Substitutions in a Minibinder Against a Costars Domain Protein

A tryptophan in a proline-rich loop near the N-terminus marked the binding site on the target, a Costars domain-containing protein from Rhabditida. All structures and effects on binding described here were computed, not measured, and may be mistaken.

Target sequence: MTIVSPMWIPKIAPCFPKHIEREMVQVCEVIVEYGRVSKRTGQVAIQFGELFRVYQFISDKVVGMLLRARKHKMVDFEGEMLFQRRDEEVVITLLWTPEQIAAALAK

Starting minibinder, 86 residues: QYRARPALFRAIANGYEITLILWQDENGRYRFLATAIILGEPEGDYTTITLTVPVDEDETEYITVTITIPNDDDDDDDWYRIRVRQ

A model of the two together, with the target as the first chain:
């Protein structure tokens, strides 16, 4: 078993965009936790229907959070809007790297 | 008042490059997120990777995290759900 050198994220990181809210970071956390990972690229993705079902016990504003997260290039998905039954199969792709998520969690 | 800062760990084990994020939430619980990239040819139906990682910058306290990755999925795509447990 290999112990690896940690990279400790500074508590006061270099200029963090101040428009990134905790709720948007939470969306990224949930996507990594419940989503699927590409073995070839490490890319993380989840279908909207799956994410919506997880979020019903977290917040009733998941669509709003996804739209805002896309605006900040944290996630990506097709379509101008997401509707519950219509868009269940739409893939939400995580654009943030593990480093970006970790930096936001330090805040 | 005091919380461990988030940490990012990388490991190469059992044919995967693993990235693990560790942080301590508002309630003092350790939280984990993991991703993986395949580098080789893992054997068997599942790959289990156990990482022992420090939770403090002085590296005086460690936890053990278990990461489970299915090597073959029945739908034969490259997309897998990774499980992380303490």

Residues belong to the binder unless marked as the target's. At the start, the first strand lay along the target's Trp8 segment, Ile21, Trp23 and Leu33 met the target's helices, and the C-terminal loop followed target Arg36 through Arg40. Each design was built on the running best and compared with it.

1. Pro6 to Ile with Arg81 to Leu lowered predicted affinity. Ile6, in the N-terminal loop, kept proline's contacts and added target Ala102, while Leu81, in the C-terminal loop, lost a hydrogen bond to the backbone of target Tyr34. Contacts also shifted elsewhere, and neither substitution could be blamed alone.

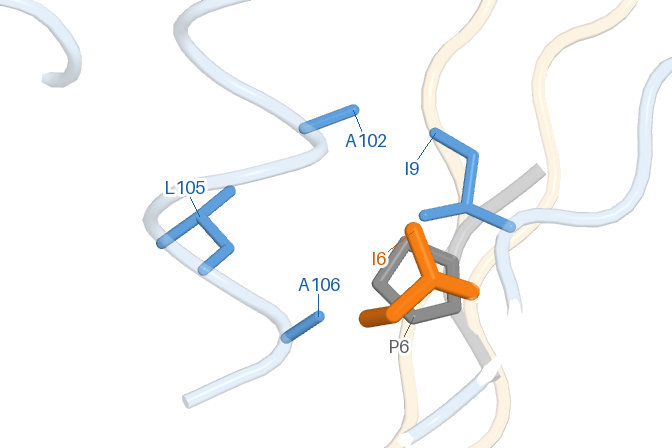
Pro6 to Ile, with the old side chain gray, the new one orange, and target Ile9, Ala102, Leu105 and Ala106 blue. Throughout, dashed lines are the polar contacts of just the one model drawn; some don't hold up in repeat predictions, and the text doesn't count them.

2. Leu33 to Gln, in the third strand, was predicted to destabilize the complex. Leucine had rested against target Glu29, Val32 and Glu33, and glutamine lost Glu29. A polar amide probably suited this patch of valine and glutamate methylene groups less well.

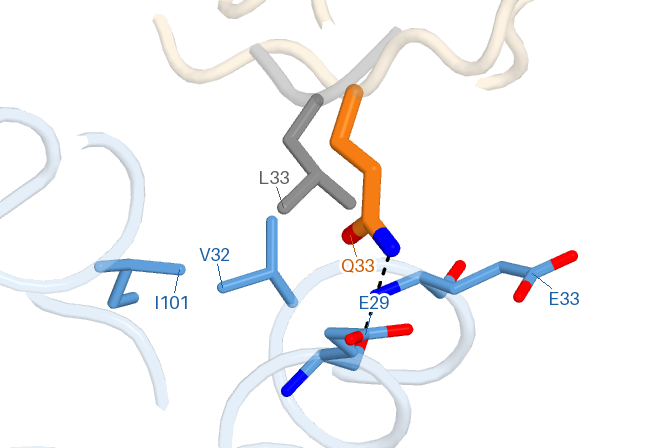
Leu33 to Gln beside target Glu29, Val32, Glu33 and Ile101.

3. Ile37 to Tyr, in the same strand, left predicted affinity about the same and was not kept. Tyrosine stayed against target Thr41, gave up target Gly42, and reached target Arg40, hydrogen bonding to its backbone. The exchange appeared to be even.

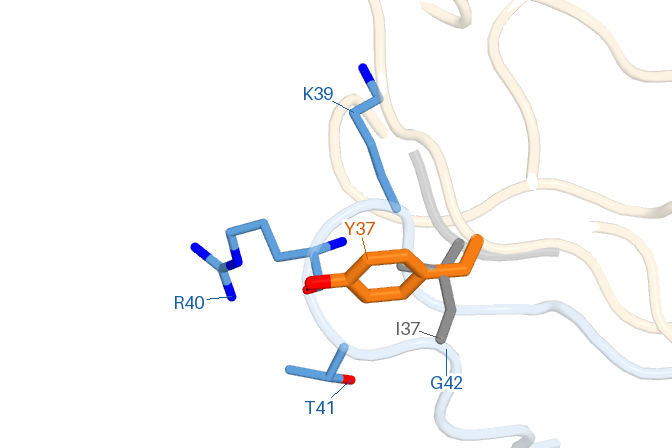
Ile37 to Tyr near target Lys39, Arg40, Thr41 and Gly42.

4. Tyr16 to Gly with Tyr80 to Phe had a neutral predicted effect and was set aside. Position 16, in the second strand, had no lasting target contact in either form. In the C-terminal loop, Phe80 retained tyrosine's contacts and added packing against target Val37, but Ile38 and Asn71 lost their hydrogen bonds to target Lys39.

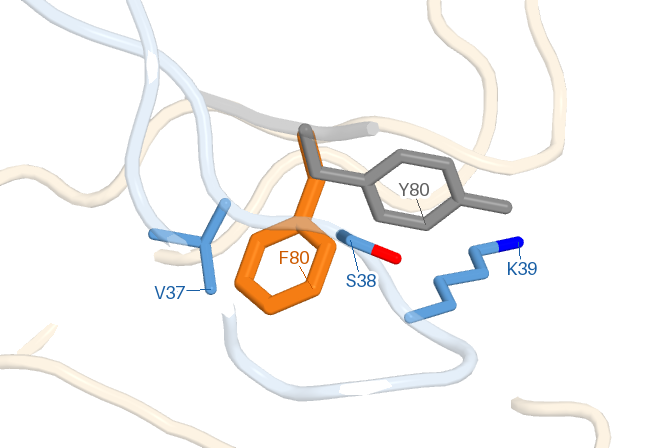
Tyr80 to Phe beside target Val37, Ser38 and Lys39.

5. Arg31 to Phe with Ile82 to Thr brought a large predicted loss. Arg31, in the third strand, had only grazed target Glu29 and Glu33, while the loop residue Ile82 had leaned on target Val37. The variant could not be placed reliably on the target, so lost charge attraction and lost hydrophobic packing remained only possible explanations.

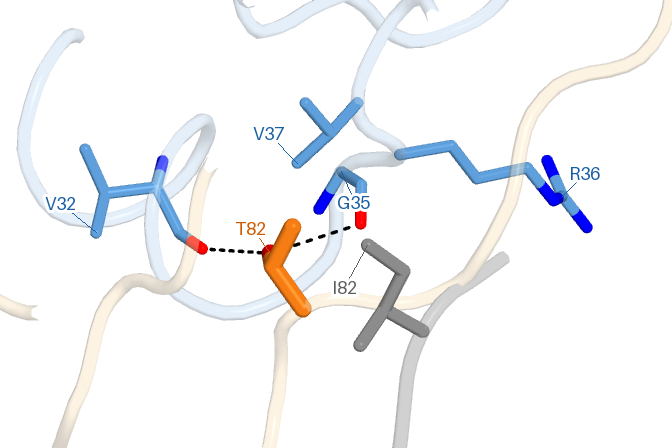
Ile82 to Thr near target Val32, Gly35, Arg36 and Val37.

6. Phe9 to His, in the first strand, made little difference to predicted affinity and was not adopted. Histidine held target Pro6, but both it and Ala11 lost target Val4. New hydrogen bonds from Arg3 to target Lys11 and from Arg5 to the backbone of target Trp8 may have compensated.

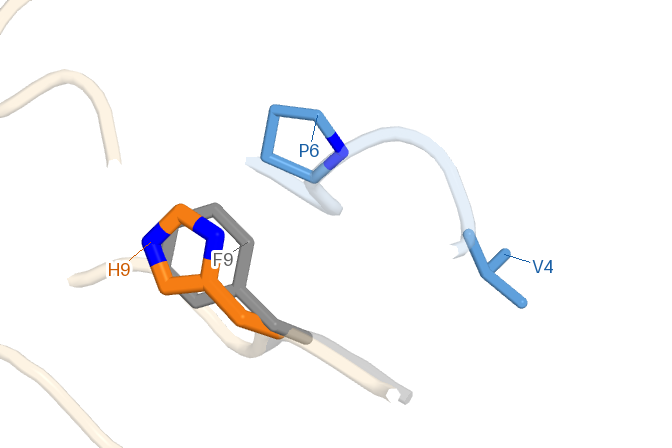
Phe9 to His beside target Val4 and Pro6.

7. Ala4 to Pro increased predicted affinity, and this design became the running best. Neither residue made steady contact with the target, but neighboring Arg5 now packed against target Ile9. Proline restricts backbone rotation and may have held the N-terminal loop in a favorable shape.

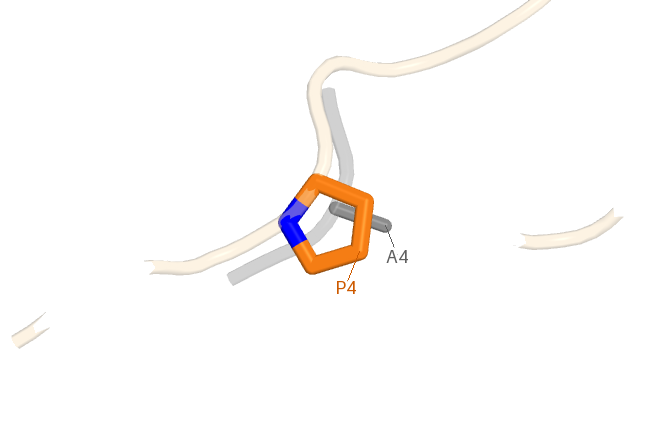
Ala4 to Pro, with no target residue close enough to be drawn.

8. Pro6 to Ile with Arg81 to Asn made predicted affinity far lower. Ile6 exchanged target Leu105 for Ala102, Asn81 packed against target Arg36 instead of Tyr34, and Arg5 lost target Ile9 and Pro10. As in design 1, removing proline may have loosened the loop, but position 81 had again changed with it.

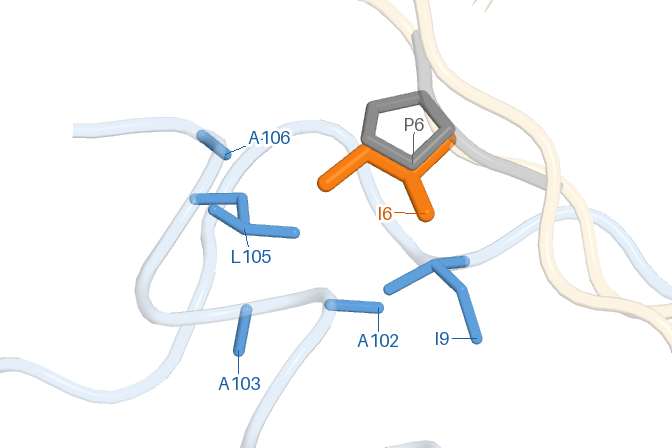
Pro6 to Ile among target Ile9, Ala102, Leu105 and Ala106.

9. For Pro54 to Phe, in the fourth strand, the predicted effect was negative. Proline had nestled against target Pro6 and Trp8, whereas phenylalanine only skimmed that segment, and Arg5 and Ala11 also lost packing. The larger ring apparently fitted this surface less closely.

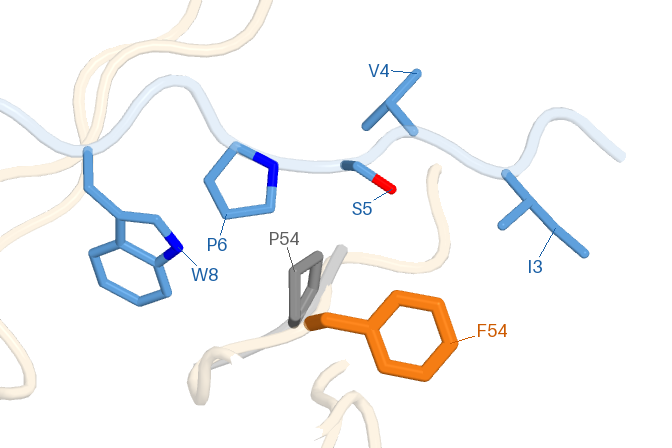
Pro54 to Phe near target Ile3, Val4, Pro6 and Trp8.

10. Asp76 to Ile with Tyr80 to Met was predicted to stabilize the complex, and both joined Pro4 in the running best. Loop position 76 still made no steady target contact. Met80, like tyrosine, formed a backbone hydrogen bond with target Val37 and packed against target Val37 and Lys39. The contacts did not explain the gain or show which substitution produced it.

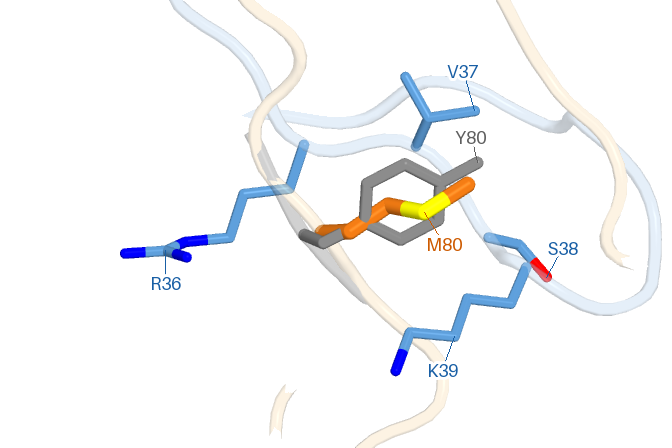
Tyr80 to Met beside target Arg36, Val37, Ser38 and Lys39.

11. Val55 to Phe sharply decreased predicted affinity. Both loop residues merely brushed target Trp8, but Arg5, Phe9 and Ala11 lost target Ile9, Ser5 and Val4, respectively. The added bulk may have disturbed the seating of the first strand.

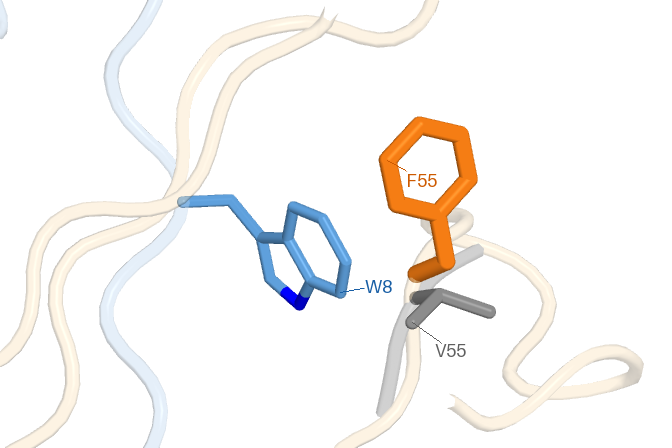
Val55 to Phe near target Trp8.

12. Leu33 to Lys had a strongly negative predicted effect. No dependable model of the complex emerged, although target Glu29 and Glu33 might seem natural partners for lysine. Together with design 2, this suggested that leucine's nonpolar packing around target Val32 mattered more than matching the nearby charges.

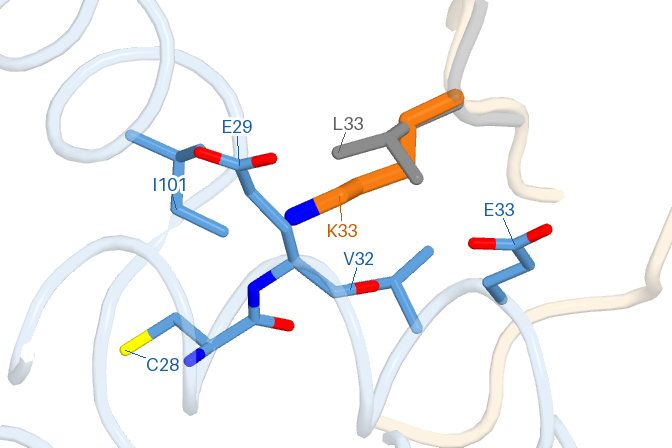
Leu33 to Lys, overlaid on the earlier design's pose, near target Glu29, Val32 and Glu33.

13. Leu8 to Tyr with Val55 to Pro was predicted to destabilize the complex greatly. In the first strand, Tyr8 kept the backbone hydrogen bond with target Met7 but packed against that residue instead of target Pro98 and Glu99. Pro55 still only grazed target Trp8, while Arg5, Pro6 and Ala11 lost some packing. Tyrosine may have been too large, though the new proline could also have contributed.

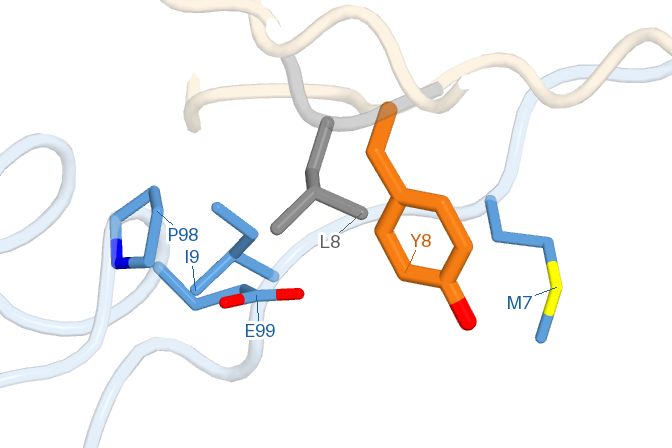
Leu8 to Tyr among target Met7, Ile9, Pro98 and Glu99.

14. Ile38 to Glu, in the third strand, gave a predicted gain and entered the running best. Glutamate preserved the backbone hydrogen bond and packing with target Lys39. Its negative charge plausibly complemented target Lys39 and Arg40, although no salt bridge appeared.

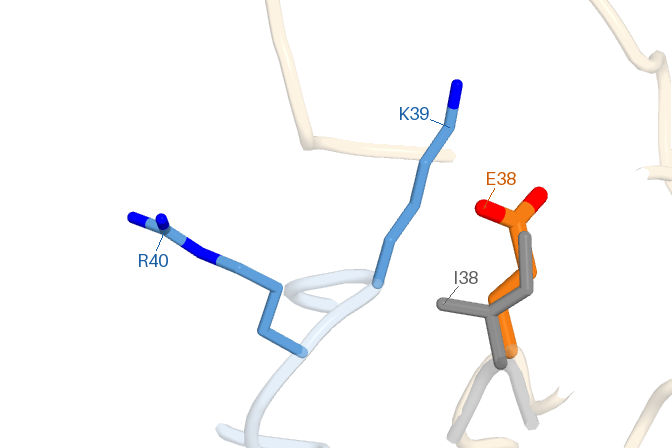
Ile38 to Glu beside target Lys39 and Arg40.

15. With Glu26 to Leu, predicted affinity was lower. This loop glutamate had formed a salt bridge with target Arg22, whereas leucine found no lasting partner. Removal of the charge pair was the likely cause.

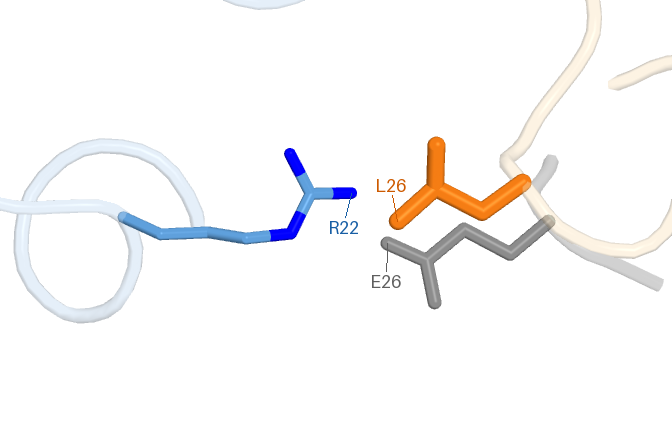
Glu26 to Leu near target Arg22.

16. Phe9 to Trp with Glu26 to Met produced a large predicted loss. Phe9 had lain along target Val4, Ser5 and Pro6, and the variant had no trustworthy bound arrangement. Methionine could not replace the salt bridge to target Arg22, and tryptophan may have crowded the first strand, but their effects were not separated.

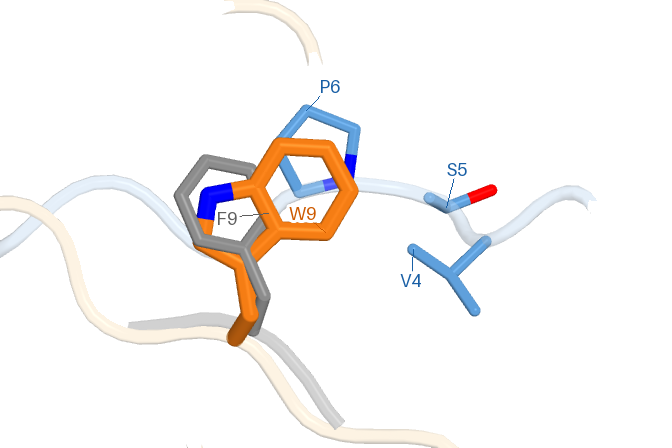
Phe9 to Trp beside target Val4, Ser5 and Pro6.

17. Leu8 to Ile left predicted affinity essentially unchanged and was not retained. Isoleucine kept leucine's contacts and added target Ile9 and Ala102. Perhaps offsetting this, Ala11 lost target Val4, and Thr50 lost its backbone hydrogen bond with target Thr2.

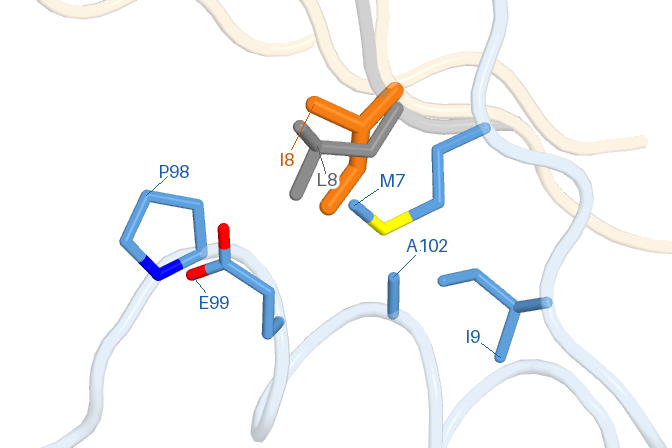
Leu8 to Ile among target Met7, Ile9, Pro98, Glu99 and Ala102.

The overall best was design 14, which carried Ala4 to Pro, Ile38 to Glu, Asp76 to Ile and Tyr80 to Met. Its predicted affinity was far higher than that of the starting design, and its interface was modelled with confidence.

Final sequence: QYRPRPALFRAIANGYEITLILWQDENGRYRFLATAIELGEPEGDYTTITLTVPVDEDETEYITVTITIPNDDDDIDDWMRIRVRQ

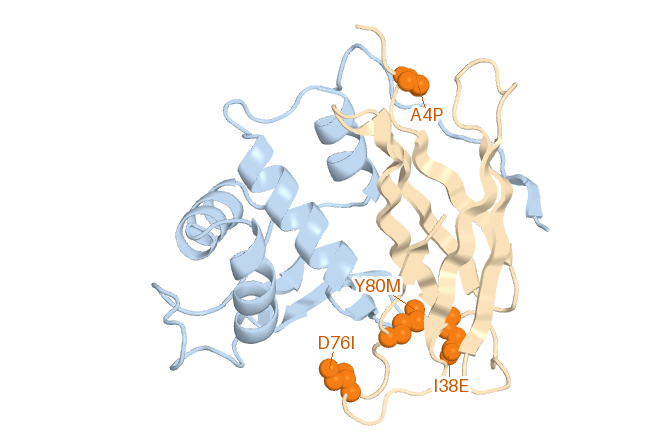
The final complex, with the target pale blue, the binder pale orange, and side chains that differ from the start as orange spheres.

The predictions favored a binder that paired with the target's backbone in two regions. Pro6, Leu8, Thr50 and Thr52 hydrogen bonded along the target's N-terminal segment, while Glu38, Asp78 and Met80 engaged target Val37 and Lys39. Nonpolar side chains supplied the packing, with leucine or isoleucine suited to position 8, leucine to 33 and compact proline to 54. Ile21, Trp23 and Trp79 also lined the interface but were never varied. Glutamate was favored at 26 and 38, beside basic target residues, and proline at 4, just outside the interface. Position 9 accepted phenylalanine or histidine, and position 37 isoleucine or tyrosine.

The predictions disfavored polar side chains at 33, phenylalanine at 54 or 55, and removal of the charge at 26. On the evidence of paired substitutions only, they also cautioned against larger aromatics at 8 and 9 and against replacing Pro6, Arg31, Arg81 or Ile82.